Interviewer: The target is the bacterial alkyl hydroperoxide reductase AhpD: MGNSPAALNAYLAMSGALAEGDLKPADREAVYLAVSVGNGCQYCVSAHTVIAKKAGLLEEETLAVRRFESPDAKRAALLEFVRKVIAAKGFVADAEIEAVRTAGYSSGQIAEAVGYIGLATFSNLFNHVNDTELDFPAAKELES

The starting binder is a nanobody, numbered sequentially along its chain: EVQLVESGGGLVQAGGSLRLSCVASGITFALLVAAWYRQPPGNERDWVATIANFGTLYADSVKGRFTVSRDNAKNTLYLQMNSLEPEDTATYYCWDFFLNIWGQGTLVTVSS

This is the structural model for those sequences.
């Protein structure tokens, strides 16, 4: 069990700074949720499914986002970029960055999306290291 | 939907103790990253304490006297308040970081 004020401060400071950015709440939560599924954090997936719905995503969209998909073409491009960043550990081609810009995201929003990959991964890994059990109802199953 | 309900407030003499509870309902994980705030009469809400799996933080004014904890099985956040002072008089609120929701508050009055 980790009990570090510095670690908590770091997480909250990063979250607070990104929350002041230009990436919209629905996009932020879509990235967070998709990353959390990719990292296998059931605890985080359950939390962020609820938060994503508060940010305006319908239940069906939260399921699509967990597969790095969206019925919104702009958000789908963002999630494809995020998927590639995770898979390649950031070593993406210039064309992949340009695709997300062409879909309508500014360079700042793209940087913020990478920030949300880091923020989500931070909490995903801490929950794994702390062996956090899901002791409340899980989010709906993804395995459709 | 998801609701936060505080309880355990009341009138207590200076030097005494109280334990506040915040129960989350609506049948999801809640209070994974959560905080206590307080609003003294006629003043703004002040941060008191924050808890997550990886740490706790306390305002300087309560450090050493207050302890935040939680029971995930009961979906409940606690604030143990010891060595209470009249300046601790306030309505105490719990707050869920991820959901950005507040409880309705529980009043603590500390008499001298």
């Amino acid at each position: 069990m980790g009990n570090s004020p510095a670690a908590l401060n770091a997480y909250l400071a990063m979250s607070g700074a990104l929350a002041e950015g230009d990436l919209k709440p629905a996009d932020r939560e879509a990235v967070y949720l998709a990353v959390s599924v990719g990292n296998g954090c059931q605890y985080c997936v359950s939390a962020h499914t609820v938060i994503a719905k508060k940010a305006g995503l319908l239940e069906e969209e939260t399921l699509a986002v967990r597969r790095f998909e969206s019925p919104d073409a702009k958000r789908a491009a963002l999630l494809e970029f995020v998927r590639k960043v995770i898979a390649a550990k950031g070593f993406v081609a210039d064309a992949e960055i340009e695709a997300v810009r062409t879909a309508g995201y500014s360079s700042g929003q793209i940087a913020e999306a990478v920030g949300y990959i880091g923020l989500a991964t931070f909490s995903n890994l801490f929950n794994h290291v702390n062996d956090t059990e899901l002791d409340f109802p899980a989010a709906k199953e993804l395995e459709s | 939907e998801v609701q936060l309900v505080e309880s355990g407030g009341g009138l207590v003499q200076a030097g005494g103790s109280l334990r506040l509870s915040c129960v989350a309902s609506g049948i999801t994980f809640a209070l994974l990253v959560a905080a206590w705030y307080r609003q003294p009469p006629g003043n703004e809400r002040d941060w008191v304490a924050t808890i997550a799996n990886f740490g706790t933080l306390y305002a300087d004014s309560v450090k050493g006297r207050f302890t935040v904890s939680r029971d995930n099985a009961k979906n409940t956040l606690y604030l143990q308040m010891n060595s209470l002072e009249p300046e601790d008089t306030a309505t105490y609120y719990c707050w869920d970081f991820f959901l950005n929701i507040w409880g309705q508050g529980t009043l603590v009055t500390v008499s001298s």

How does it sit?

Designer: Mostly against helices. CDR1 covers the target's Y43 to V50, CDR2 meets its N-terminal stretch and F122 to N130, and CDR3 reaches its Y11, L12, S15, H48 and I51. Every structure and binding effect here is computed, not measured.

Interviewer: The first trial pairs I27V in CDR1 with A52I in CDR2. I27 has no lasting contact, and A52 grazes the target's L8. How does the interaction change?

Designer: It is predicted to weaken, with no reliable placement. Isoleucine may crowd position 52, but either swap could be responsible.

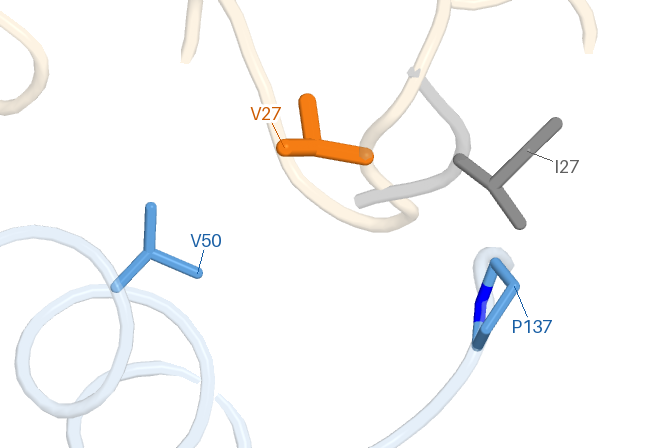
I27V overlaid on the earlier pose near target V50 and P137, with the old side chain gray, the new orange and target residues blue. Dashes in these pictures mark polar contacts in a single prediction; the discussion ignores those that don't recur across predictions.

Interviewer: In CDR2, N53 hydrogen-bonds to the target's N127 and, through backbone, N130. Does N53F gain or lose affinity?

Designer: Neither, in the prediction. The ring rests on the target's S123 and F126, perhaps compensating for the lost bonds. The baseline, our best design so far, stays.

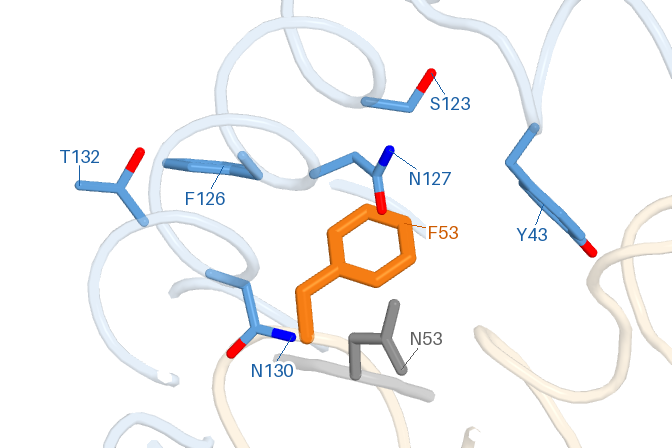
N53F with target S123, F126, N127 and N130.

Interviewer: CDR2's L57 lies against the target's P5, L8 and N9. Verdict on L57K?

Designer: Detrimental, as modelled, and the pose becomes uncertain. A charge probably suits that largely nonpolar patch poorly.

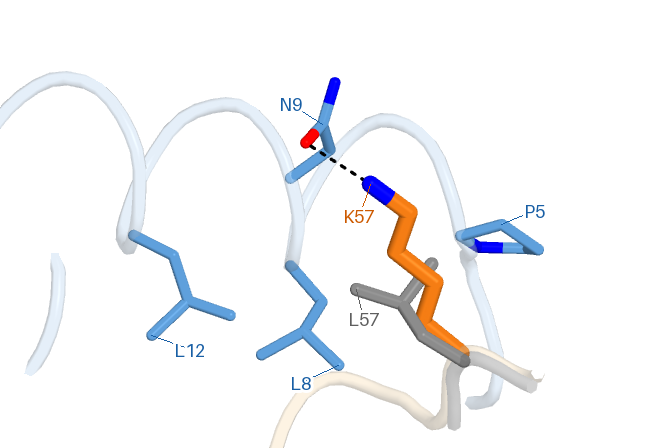
L57K with target P5, L8 and N9.

Interviewer: Take F54L, L57V and F98S. Besides L57's patch, these involve CDR2's F54, nestled among target A7, L8, Y11, F122 and F126, and CDR3's F98, against target Y11, H48 and I51. What happens to affinity?

Designer: Predicted affinity falls, without a dependable pose. All three side chains shrink, plausibly leaving gaps.

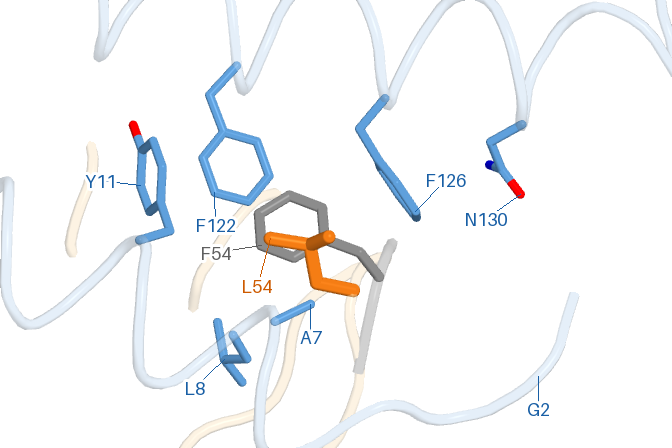
F54L with target L8, Y11, F122 and F126.

Interviewer: Are F54Q, G55P and L99E favourable? F54 also bonds backbone to backbone with target S4, G55 skims the target's N-terminus, and CDR3's L99 touches target I51.

Designer: Unfavourable, by prediction, with no convincing placement. Polar groups may sit badly on those greasy surfaces, or proline may distort CDR2.

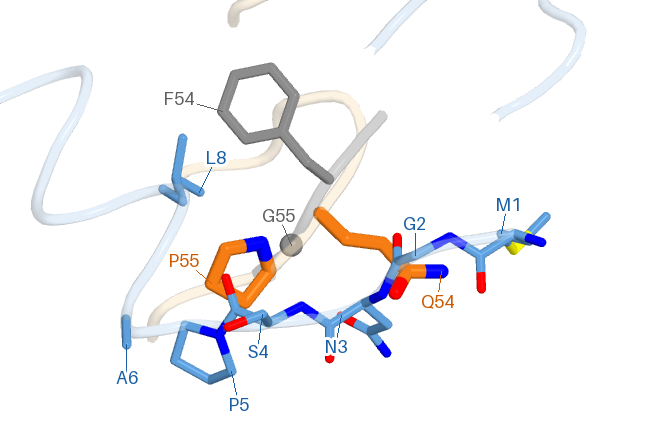
F54Q and G55P overlaid on the earlier pose near target N3, S4 and L8.

Interviewer: Is F54M with F98Y neutral? These are the rings in the target's L8–F126 pocket and beside its H48.

Designer: No, it's predicted to be beneficial, and becomes the baseline. M54 keeps the old contacts and adds target S123. Y98 keeps its packing and hydrogen-bonds to target Y11 and Y32. A flexible filler and an added hydroxyl could each help.

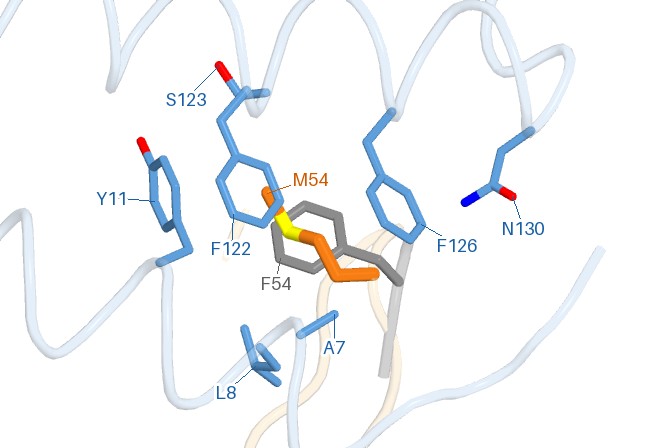
F54M with target L8, Y11, S123 and F126.

Interviewer: In CDR2, T50 now brushes target L8 and L12, and T56 brushes P5 and L8. How do T50D and T56L alter the interaction?

Designer: The modelled interaction is greatly diminished, and the pose is unresolved. Aspartate beside leucines could be costly, though neither swap is isolated.

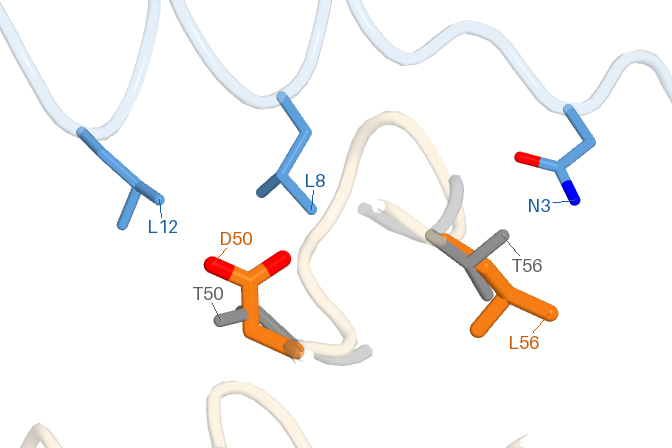
T50D and T56L overlaid on the earlier pose near target N3, L8 and L12.

Interviewer: Does T56E alone, at that lightly touching position, gain or lose affinity?

Designer: Neither is expected. E56 makes a backbone hydrogen bond with target N3, while binder M54 loses target S123. Position 56 seems exposed enough to tolerate charge.

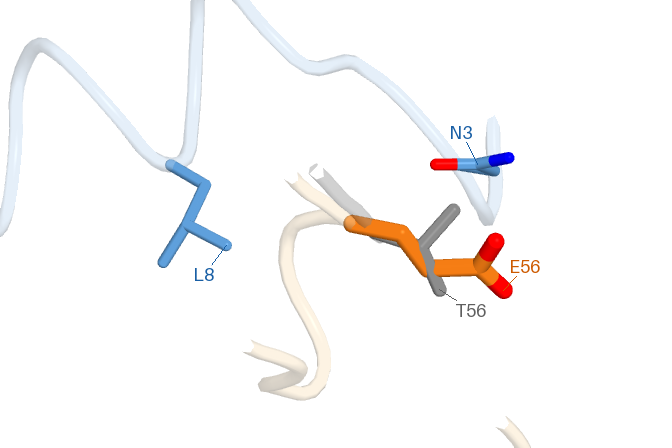
T56E with target N3 and L8.

Interviewer: CDR1's L32 contacts target Y43, A47 and F136, while Y98 has its packing and bonds to target Y11 and Y32. Verdict on L32F with Y98K?

Designer: Neutral, as computed. F32 lies on target Y43, S123 and N127. K98 keeps the bonds and adds one to target H48, but stops packing on Y11 and I51. Gains and losses may cancel.

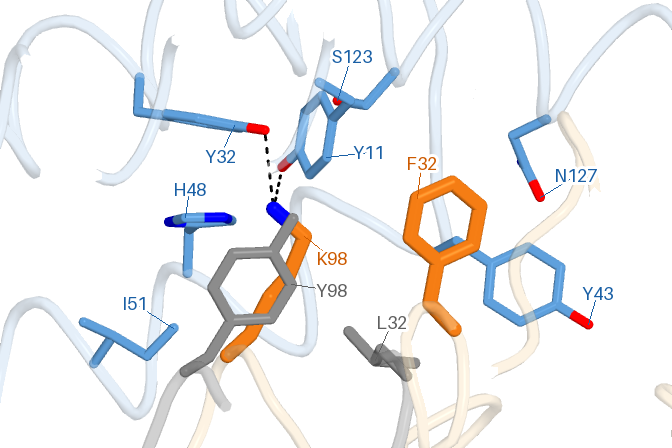
Y98K and L32F with target Y11, Y32, Y43 and H48.

Interviewer: CDR3's F97 rests on target L12. What does F97Y do to affinity?

Designer: Predicted affinity rises, so the baseline takes Y97. The ring stays on L12 and gains a hydrogen bond to target S15. Neighbouring contacts shift too, but the hydroxyl is the likely reason.

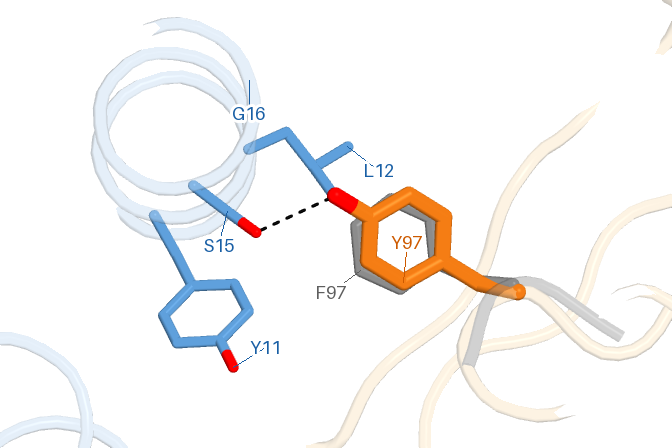
F97Y with target L12 and S15.

Interviewer: CDR1's V33 grazes target L12, and G55 grazes N3, S4 and L8. Are V33I and G55N favourable?

Designer: Strongly unfavourable in the model, with no trustworthy pose. Both add bulk where room may be scarce, and the CDR2 turn may need glycine's flexibility.

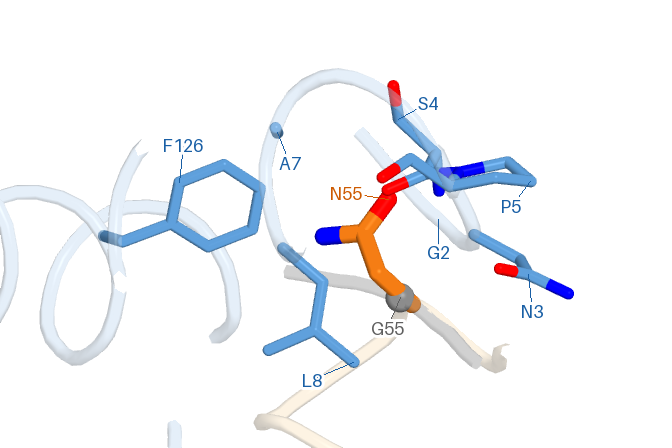
G55N overlaid on the earlier pose near target N3, S4 and L8.

Interviewer: The binder's I51, in CDR2, hardly reaches target L8. Is I51K neutral?

Designer: Yes, it's predicted to be neutral. Lysine only brushes target N3. Binder Y98 loses its bond to target Y32, suggesting that bond is dispensable.

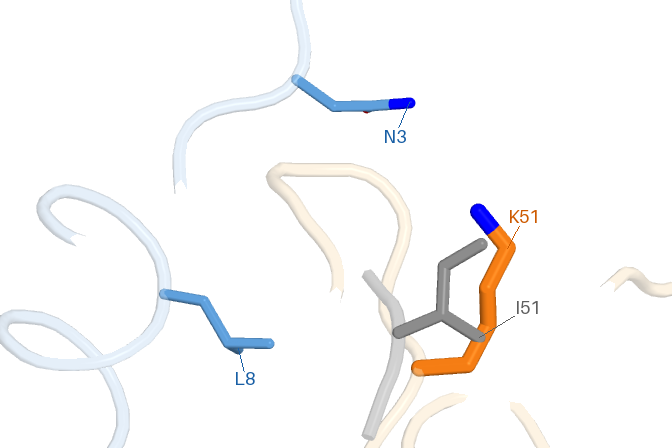
I51K with target N3 and L8.

Interviewer: How do G55S and Y98L alter the interaction? G55 skims the target's N-terminus, and Y98 both bonds and packs around target Y11.

Designer: The predicted interaction is much weaker, and the placement doubtful. Leucine lacks Y98's hydroxyl, and serine may strain the turn. Every G55 replacement so far comes with other swaps, so its role remains an inference.

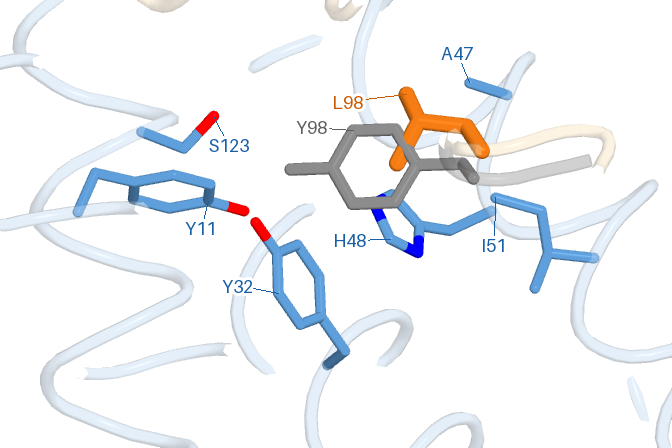
Y98L overlaid on the earlier pose near target Y11, Y32 and H48.

Interviewer: Consider T28S, L32P and T56I. CDR1's T28 has no stable contact, L32 now just grazes target N127, and T56 hydrogen-bonds to target N3. Gain or loss?

Designer: A predicted gain, and all three join the baseline. S28 stays free, P32 meets target Y43 and A47, and I56 keeps the backbone bond to N3. Binder F29 gains target A47 and V50, and L99 gains target K54. Proline may steady CDR1, but the credit can't be separated.

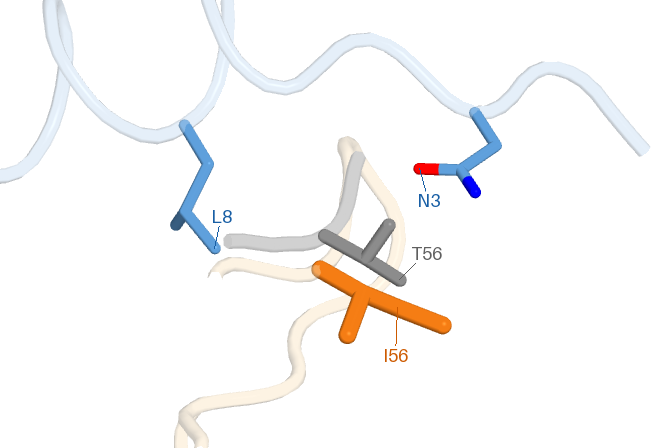
T56I with target N3 and L8.

Interviewer: CDR1's A30 has a backbone bond to target Y43, and L57 still covers target P5, L8 and N9. Verdict on A30L with L57I?

Designer: Beneficial, as modelled, and both are carried forward. Each keeps its contacts, while binder I27 picks up target V50 and binder L31 picks up A47. CDR1 may be seated more snugly.

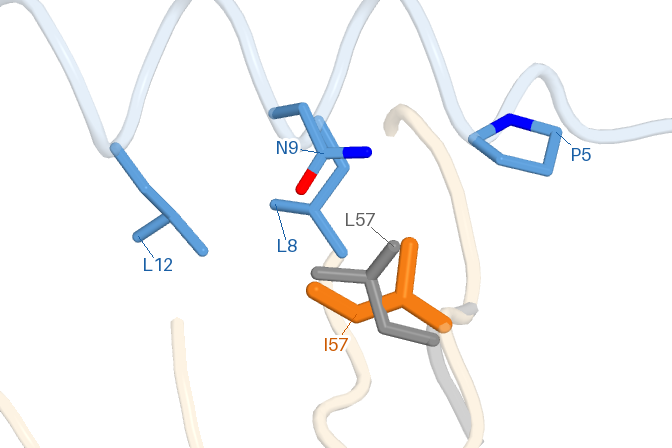
L57I with target P5, L8 and N9.

Interviewer: L30 has that backbone bond to target Y43. What happens to affinity with L30N?

Designer: Computed affinity falls. N30 keeps the bond and even packs against Y43, while binder F29 loses target S46 and L99 gains V50. The contacts don't clearly explain the drop.

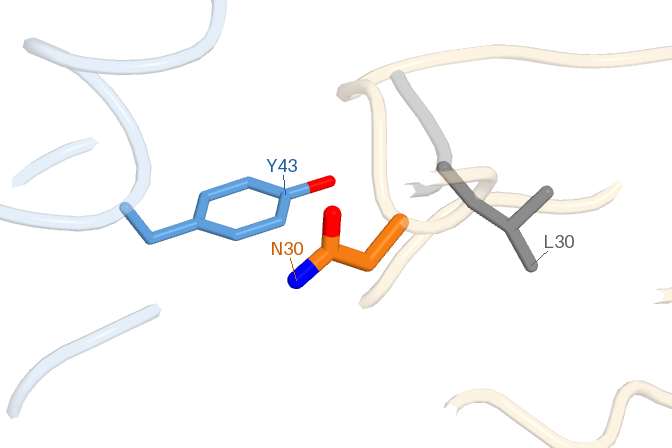
L30N with target Y43.

Interviewer: Are L30S and L99F favourable? L30 bonds to target Y43, and L99 lies on target I51 and K54, with a backbone bond to the latter.

Designer: The prediction is unfavourable. S30 keeps its bond, and F99 adds target V50 but loses the K54 bond. Binder I27, L31 and P32 all shed packing. Together with L30N, this hints that a nonpolar residue 30 supports CDR1.

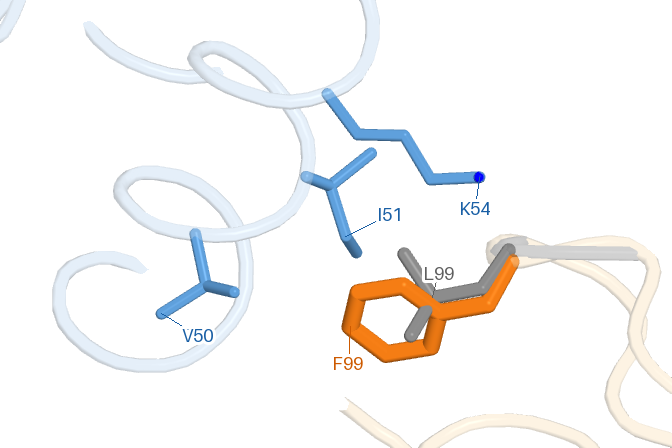
L99F with target V50, I51 and K54.

Interviewer: P32 sits on target Y43 and A47, while Y97 covers target L12 and bonds to S15. Is P32K with Y97H neutral?

Designer: No, it's predicted to be severely detrimental. K32 keeps Y43 and forms a salt bridge with target D131, but H97 only skims its site. Binder L30 loses its bond to target Y43, and Y98 trades target Y11 for S123 as a bonding partner. The additions apparently can't repay the disruption.

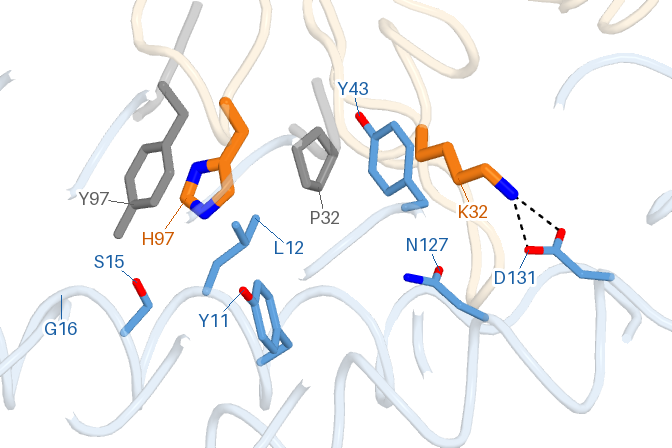
Y97H and P32K with target L12, S15, Y43 and D131.

Interviewer: Which design comes out best overall?

Designer: The one carrying T28S, A30L, L32P, F54M, T56I, L57I, F97Y and F98Y. It is predicted to bind far better than the start, with a confidently modelled interface.

Its sequence is: EVQLVESGGGLVQAGGSLRLSCVASGISFLLPVAAWYRQPPGNERDWVATIANMGIIYADSVKGRFTVSRDNAKNTLYLQMNSLEPEDTATYYCWDYYLNIWGQGTLVTVSS

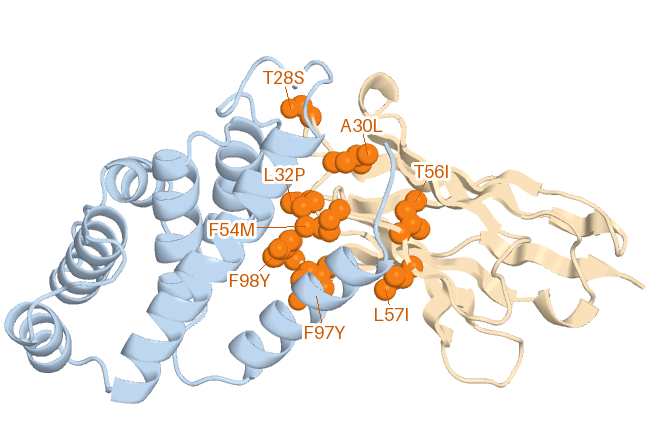
The final complex, with the target pale blue, the binder pale orange and changed side chains as orange spheres.

Interviewer: What does this target want from a binder?

Designer: The predictions favour nonpolar packing edged with hydrogen bonds. In CDR1, that means F29 and P32 against the target's Y43–A47 stretch, with leucine at 30. In CDR2, methionine at 54 fills the pocket around target L8, Y11 and F126, and isoleucine at 57 covers P5, L8 and N9. In CDR3, tyrosines at 97 and 98 pack while bonding to target S15 and Y11, and leucine at 99 lies on target I51 and K54.

Binder positions 51, 53 and 56 tolerate some variation. The predictions disfavour lysine at 57 and small polar residues at 30. Less certainly, since these swaps come in groups, they argue against replacing G55, putting a charge at 50 or 99, shrinking 97 or 98, and chasing a salt bridge from 32.